Target, a bacterial protein annotated as acyl-coenzyme A thioesterase THEM4: MNKKFHKNCFVCGKHSKNGLKLNFILHNNNTLSGEFKISKDYQGYDGILHGGIITAILDSSMIHLFYMKDGIELKTAKLNMRFIKPVPVEEPITIKAVACSDIRHFYKAKSRIICCDTIFAEAEGYFRK

Starting binder, a nanobody numbered sequentially rather than by an antibody scheme: QVQLAETGGGLVQPGGARTLSCAASESSADEYILGWYRQAPGKPRELVAEILNEDITYYGDSLKGRFTISRDNAANTVNLQMNNLAPEDTALYYCNAFFRRRGIDTDYWGQGTQVTVSS

The predicted pose of the binder on its target:
């Protein structure tokens, strides 16, 4: 796969000095996941992960899903977000992403943050080349 | 069955603008893409623009910036605004509707409307 893919990305880039450096794993059933503990440096309200950072993480997970699954580099066209429960910083969270459809030039995926076996946030993403 | 009717074609001077419209007779599918294609004489049909049922757009590589696709849900039309037209834009422009239903893909095509840019 392309060694330059997102290497300076704020979410996943190994060369992003102040980035999150999240690393995702693609599974055999074409779902993508990662388990992380996000520093309080990315909080909004005390102890609560900033909504913008949640959005960046879920967007990145879906972009990585299509890159790792199909080898394609997509751009985000639309994100629909649901913030269900306050996502804690400094606590283990799980990110899970799944592809929904690809039709013509458009790709759709869903991703969610799971904490304590409960969905805390989710996104529907639409992507294009 | 979906019926598509294009309007707005005709003669235009270089540098001119034109809006093509396509009226669609039916529009109730989960994955429903409306679009514009064009075919110049002696060339294959090529994508101009597409719009997903959630108003997400995609343009052919060489056409971005001059052409804009939009969707009017109240009028049940898809429109193509073409600006700064040049002779190479001369073509028969086709409206396309693409549906996916229960895993079956279906295309509908209009009869086309001619746009001719004087040289």
């Amino acid at each position: 796969m392309n060694k330059k893919f997102h290497k300076n990305c704020f979410v996943c880039g190994k060369h992003s000095k102040n980035g999150l450096k999240l690393n995702f794993i693609l599974h055999n059933n074409n779902t993508l996941s990662g388990e992380f503990k996000i520093s309080k440096d990315y909080q909004g309200y005390d102890g609560i992960l900033h909504g913008g950072i949640i959005t960046a993480i879920l967007d990145s997970s879906m972009i990585h899903l299509f890159y790792m699954k199909d080898g394609i580099e997509l751009k985000t066209a639309k994100l629909n977000m649901r913030f269900i429960k306050p996502v804690p910083v400094e606590e283990p969270i799980t990110i899970k992403a799944v592809a929904c459809s690809d039709i013509r030039h458009f790709y759709k995926a869903k991703s969610r943050i799971i904490c304590c076996d409960t969905i805390f946030a989710e996104a529907e993403g639409y992507f294009r080349k | 069955q979906v019926q598509l009717a294009e309007t707005g074609g005709g003669l235009v001077q270089p540098g001119g603008a034109r809006t093509l419209s396509c009226a669609a007779s039916e529009s109730s599918a989960d994955e429903y893409i409306l679009g514009w294609y064009r075919q110049a004489p002696g060339k294959p049909r090529e994508l101009v623009a597409e719009i997903l049922n959630e108003d997400i757009t995609y343009y052919g590589d060489s056409l971005k910036g001059r052409f804009t696709i939009s969707r009017d849900n109240a009028a049940n039309t898809v429109n193509l605004q073409m600006n700064n037209l040049a002779p190479e834009d001369t073509a028969l422009y086709y409206c396309n509707a693409f549906f996916r239903r229960r895993g079956i893909d279906t295309d509908y095509w209009g009869q086309g409307t001619q746009v001719t840019v004087s040289s």

The site spans the target's strand residues Ala77, Lys78, Asn80, Ser101 to Ile103, Phe106, Lys108, Tyr126 and Arg128, and its loop residues Arg104, His105 and Lys129. All structures and binding changes here are computed, not measured. Each trial alters the best design so far and is compared with it.

## Trial 1

The binder's Phe98, in CDR3, rests against target Ile103 and Arg104. True or false: F98L is predicted to boost affinity.

Result: True, and it is carried forward. Leucine keeps the same partners, while binder Ile56 gains contact with target Ala77 and binder Tyr37 loses its hydrogen bond to target Arg104. A smaller side chain may let the surfaces settle together.

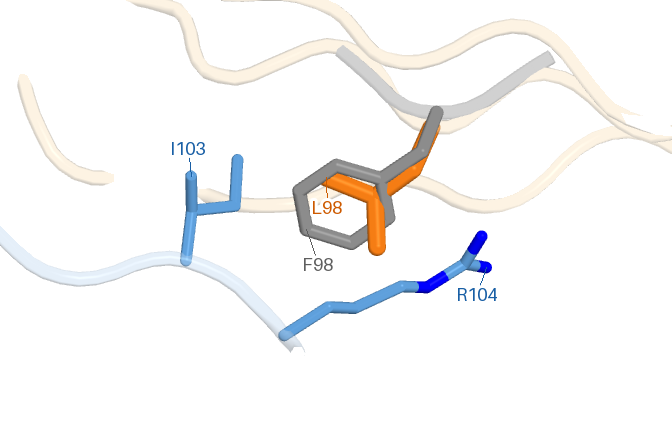
F98L beside target Ile103 and Arg104, with the old side chain gray, the new one orange and target residues blue. Each close-up shows one of several predicted models, with close polar atoms joined by dashes; a bond that most other predictions lack is treated as absent in the text.

## Trial 2

The binder's Glu54, in CDR2, forms a salt bridge with target Lys78 and touches Tyr126. Does E54I give better predicted affinity?

Result: No, about equal, so it is set aside. Isoleucine retains only the Tyr126 contact, suggesting that the salt bridge adds little.

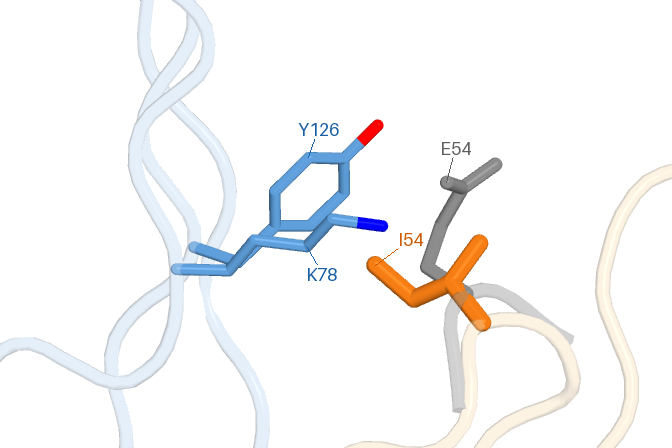
E54I with target Lys78 and Tyr126.

## Trial 3

In the binder's CDR2, Leu52 touches target Phe106, while Asn53 has no steady partner. What does L52Y+N53Q do to predicted binding strength?

Result: It increases, and both substitutions stay. Tyrosine reaches target Ile103, Phe106 and Tyr126, while glutamine makes no lasting contact. A broad ring plausibly suits this hydrophobic patch, though neither substitution is tested alone.

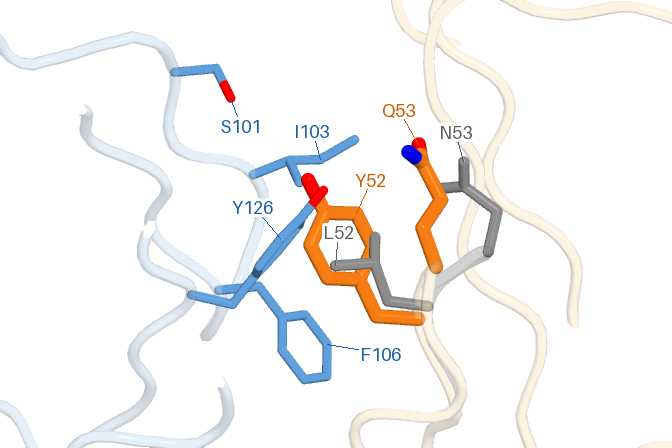
L52Y+N53Q with target Ile103, Phe106 and Tyr126.

## Trial 4

The binder's Ile56, in CDR2, lies against target Ala77, Lys78, Phe106 and Tyr126; its Asp107, in CDR3, forms a salt bridge with target Arg104. With I56D+D107Q, does the modelled binder become less sticky?

Result: Yes, much less, and the pair is dropped. Asp56 pairs with target Arg128 but keeps only Phe106 of its old neighbours. Gln107 hydrogen-bonds to target Arg104, and binder Glu54 loses its salt bridge. The new ion pair apparently cannot repay these losses.

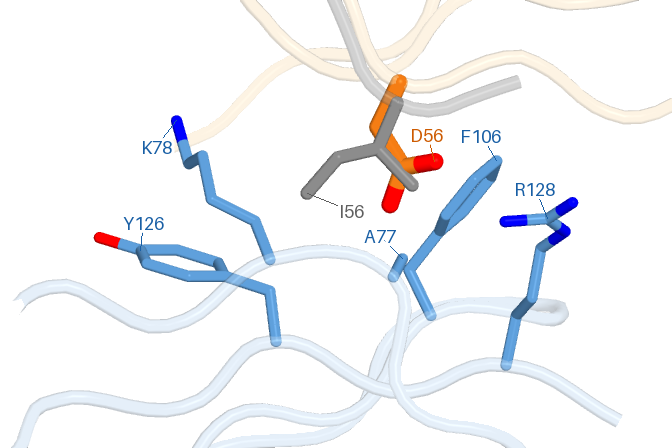
I56D with target Ala77, Lys78, Phe106, Tyr126 and Arg128.

## Trial 5

The binder's Glu50, in CDR2, makes a salt bridge with target Arg104, hydrogen-bonds to His105 and touches Phe106. Is E50L expected to enhance or reduce affinity?

Result: Expected to reduce it, so Glu50 stays. Leucine touches target Arg104 and Phe106 but cannot form polar bonds, which probably explains the loss. Binder Tyr37 regains its hydrogen bond to Arg104 without making up the difference.

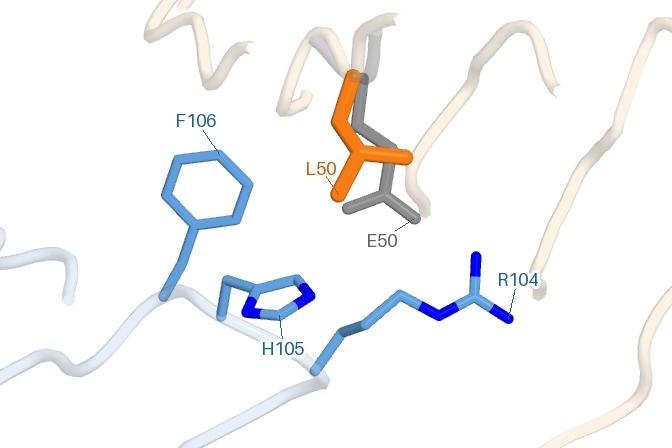
E50L with target Arg104, His105 and Phe106.

## Trial 6

The binder's Tyr58, in CDR2, lies along target His105, Phe106 and Lys129, and its Glu50 engages target Arg104, His105 and Phe106. True or false: E50L+Y58S would raise predicted affinity.

Result: False; it falls sharply, and the pair is discarded. Both new side chains touch only target Phe106. The drop exceeds that of E50L alone, suggesting that the tyrosine covers surface that serine cannot.

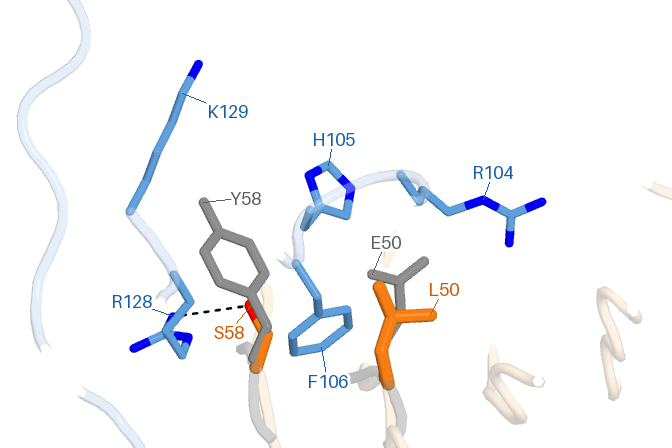
E50L+Y58S with target Arg104, His105, Phe106 and Lys129.

## Trial 7

The binder's Ile56 sits among target Ala77, Lys78, Phe106 and Tyr126. Does I56V improve computed affinity?

Result: Yes, and it joins the best design so far. Valine keeps those neighbours. Binder Glu54 gains a backbone hydrogen bond to target Lys78, and binder Arg100 gains a hydrogen bond to target Ser101. Trimming one carbon may allow a closer fit.

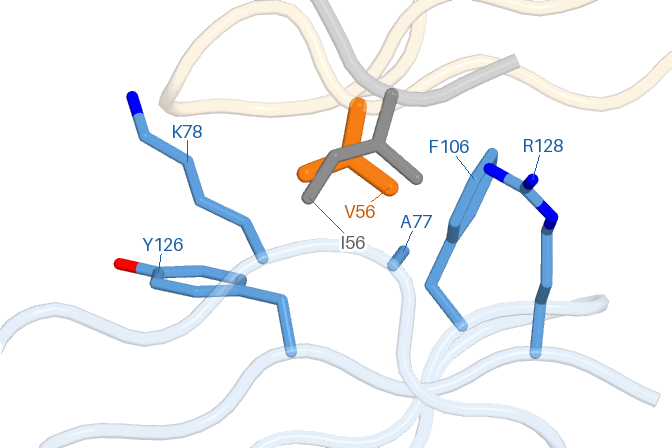
I56V with target Ala77, Lys78, Phe106 and Tyr126.

## Trial 8

The binder's Ile33, in CDR1, nestles against target Ile103, Arg104 and Phe106. How does I33R affect predicted binding strength?

Result: It decreases greatly, so Ile33 stays. The new arginine puts positive charge beside target Arg104, and binder Glu50 loses its salt bridge there. Repulsion and lost hydrophobic contact probably both contribute.

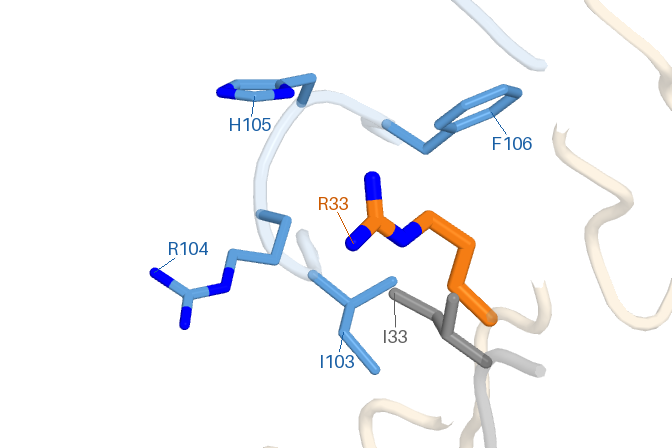
I33R with target Ile103, Arg104 and Phe106.

## Trial 9

The binder's Asp107 pairs with target Arg104. Does D107E make the modelled binder less sticky?

Result: No, about equally sticky, and it is not adopted. Glutamate keeps the salt bridge, so the extra length seems tolerated.

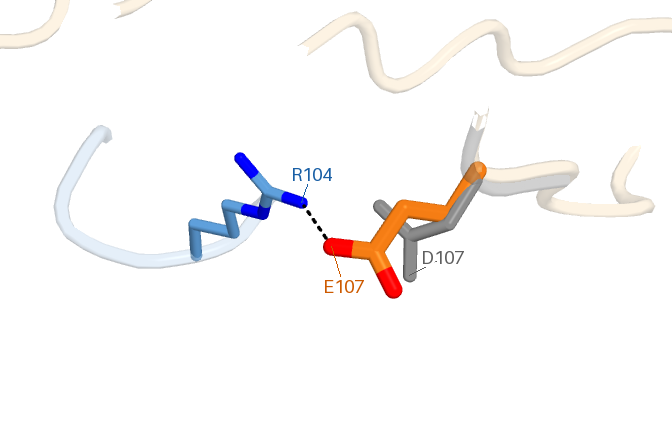
D107E with target Arg104.

## Trial 10

The binder's Ser28, in CDR1, has no steady target contact. Is S28D expected to enhance or reduce affinity?

Result: Expected to do neither, so Ser28 stays. Aspartate also finds no partner, probably being too far from the target's positive charges.

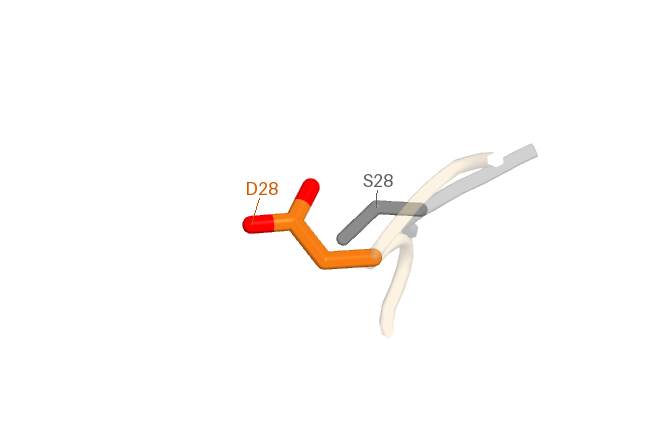
S28D, with no target residue close enough to draw.

## Trial 11

The binder's Tyr52 covers target Ile103, Phe106 and Tyr126, and its Tyr58 meets target His105, Phe106 and Arg128. True or false: Y52L+Y58F would boost predicted affinity.

Result: False; it drops steeply, and both tyrosines stay. Phe58 keeps the same partners, but Leu52 reaches only target Phe106. Binder Glu54 loses its salt bridge, and binder Arg100 its bond to target Ser101. Lost coverage at position 52 is a plausible cause, though the missing hydroxyl at 58 may also matter.

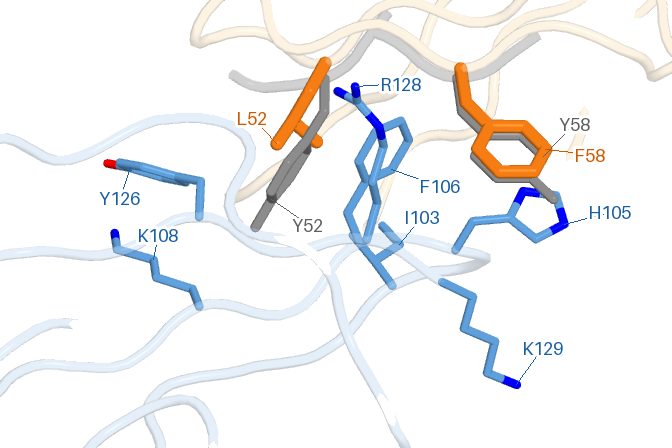
Y52L+Y58F with target Ile103, His105, Phe106, Tyr126 and Arg128.

## Trial 12

The binder's Arg101, in CDR3, makes no lasting target contact. Does R101Y give better predicted affinity?

Result: No, about equal, and it is left out. Tyrosine likewise stays clear of the target, so its ring presumably has nothing to bury.

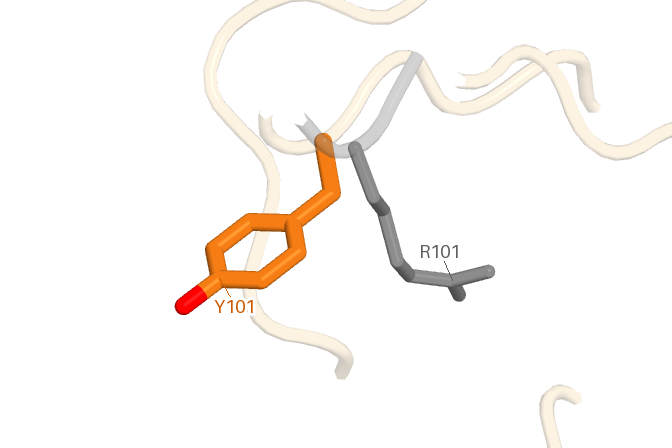
R101Y, with no target residue near enough to show.

## Trial 13

The binder's Asp107 forms a salt bridge with target Arg104. What is the impact of D107Q alone on computed binding strength?

Result: It is essentially unaffected, and Asp107 stays. Glutamine's hydrogen bond to target Arg104 seems to suffice. This points to I56D as the main liability in trial 4.

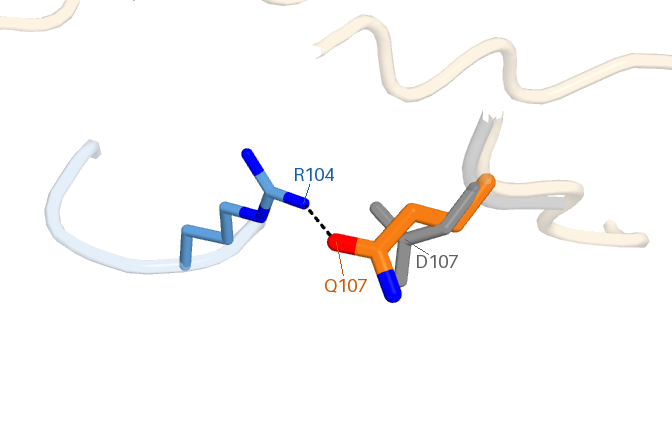
D107Q with target Arg104.

## Trial 14

The binder's Val56 contacts target Ala77, Lys78, Phe106 and Tyr126. With V56W, does the modelled binder become less sticky?

Result: Yes, far less, so Val56 stays. Tryptophan trades target Lys78 for Phe127. Binder Tyr52 shifts from target Tyr126 to Lys108, and binder Glu54 loses its backbone bond to target Lys78. The bulky ring seems to push its neighbours out of place.

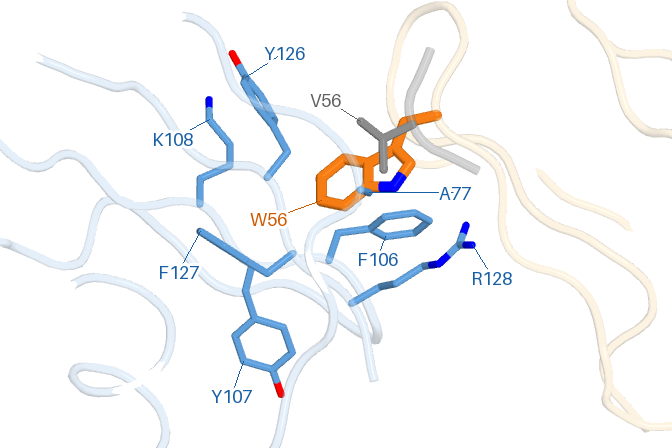
V56W with target Ala77, Phe106, Tyr126 and Phe127.

## Trial 15

The binder's Glu50 bonds with target Arg104 and His105, beside Phe106. Is E50W expected to enhance or reduce affinity?

Result: Expected to reduce it greatly, and it is rejected. The binder cannot be placed reliably, so its contacts are unknown. Tryptophan removes the charge and may be too large to fit.

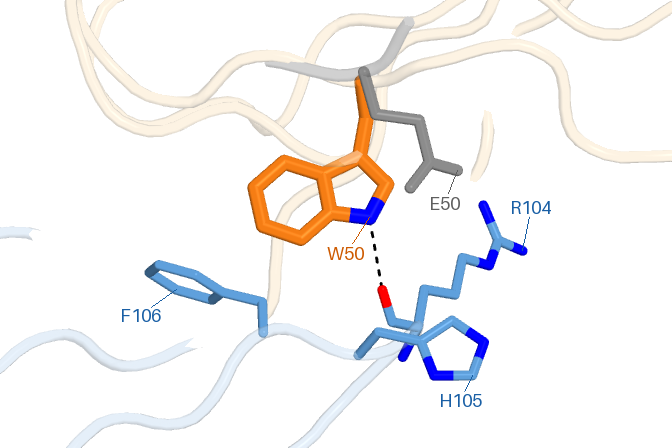
E50W with target Arg104, His105 and Phe106.

## Trial 16

The binder's Ile33 and Tyr52 both touch target Ile103 and Phe106, with Ile33 also meeting Arg104 and Tyr52 meeting Tyr126. True or false: I33W+Y52R is predicted to boost affinity.

Result: False; it plunges, and neither is kept. No trustworthy binding arrangement emerges. Crowding at 33 or charge on the hydrophobic patch at 52 could be responsible.

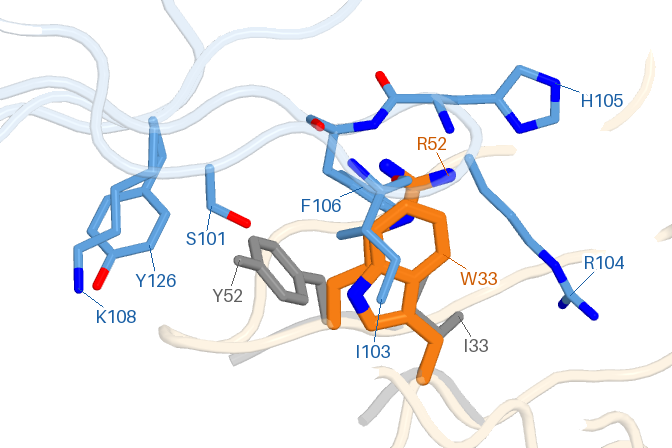
I33W+Y52R laid onto the earlier design's pose, with target Ile103, Arg104, Phe106 and Tyr126.

## Trial 17

The binder's Val56 sits against target Ala77, Lys78, Phe106 and Tyr126, while its Asp107 pairs with target Arg104. Does V56L+D107F give better predicted affinity?

Result: No, much poorer, and both are dropped. Leu56 keeps the same neighbours, but Phe107 only grazes target Arg104. Binder Ile33 and Glu50 lose target Phe106, and a new salt bridge from binder Glu31 to target Lys108 does not compensate. Either substitution could have shifted the interface.

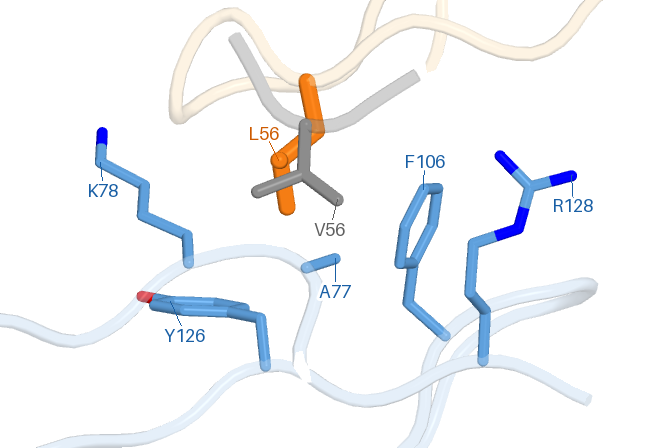
V56L with target Ala77, Lys78, Phe106 and Tyr126.

## Trial 18

The binder's Tyr52 spans target Ile103, Phe106 and Tyr126, and its Leu98 touches target Ile103 and Arg104. How does Y52A+L98Y affect predicted binding strength?

Result: It decreases, and the pair is set aside. Ala52 reaches only target Phe106, while Tyr98 keeps leucine's partners. The hydrogen bonds gained in trial 7 vanish. Less coverage at 52 and renewed bulk at 98 may each contribute.

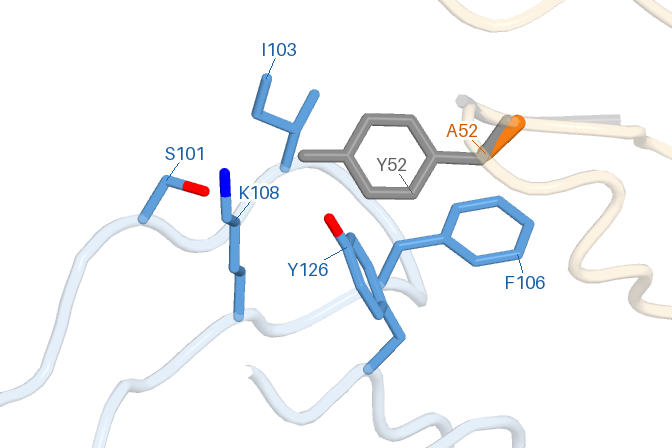
Y52A with target Ile103, Phe106 and Tyr126.

## What the predictions favor

The best design overall is that of trial 7, carrying F98L+L52Y+N53Q+I56V. It is predicted to bind far better than the start, with moderate confidence in the modelled interface.

Final sequence: QVQLAETGGGLVQPGGARTLSCAASESSADEYILGWYRQAPGKPRELVAEIYQEDVTYYGDSLKGRFTISRDNAANTVNLQMNNLAPEDTALYYCNALFRRRGIDTDYWGQGTQVTVSS

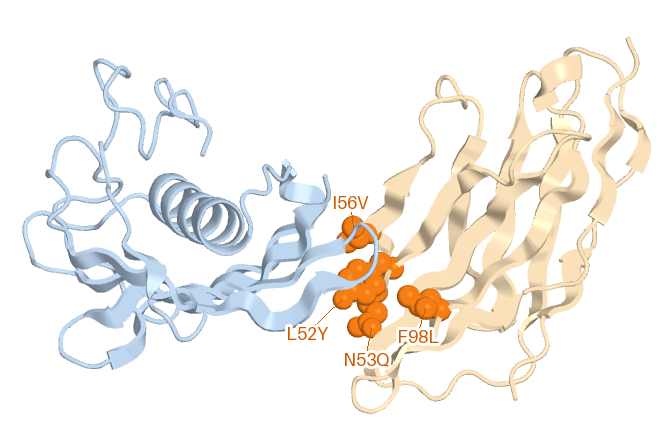
The final complex, with the target pale blue, the binder pale orange and side chains that differ from the start as orange spheres.

The predictions favor closely fitted coverage of target Ile103, Phe106 and Tyr126. On the binder, that means isoleucine at 33, compact valine at 56, leucine over phenylalanine at 98, and tyrosines at 52 and 58, although the evidence for those tyrosines comes from paired substitutions.

Target Arg104 and His105 favor polar partners, especially binder Glu50. Binder position 107 accepts aspartate, glutamate or glutamine, and the salt bridge from position 54 appears dispensable. The substitutions at binder positions 28 and 101, away from the target, change little.

The things to avoid are positive charge at binder position 33, hydrophobic replacements for Glu50, and bulk or, probably, negative charge at 56.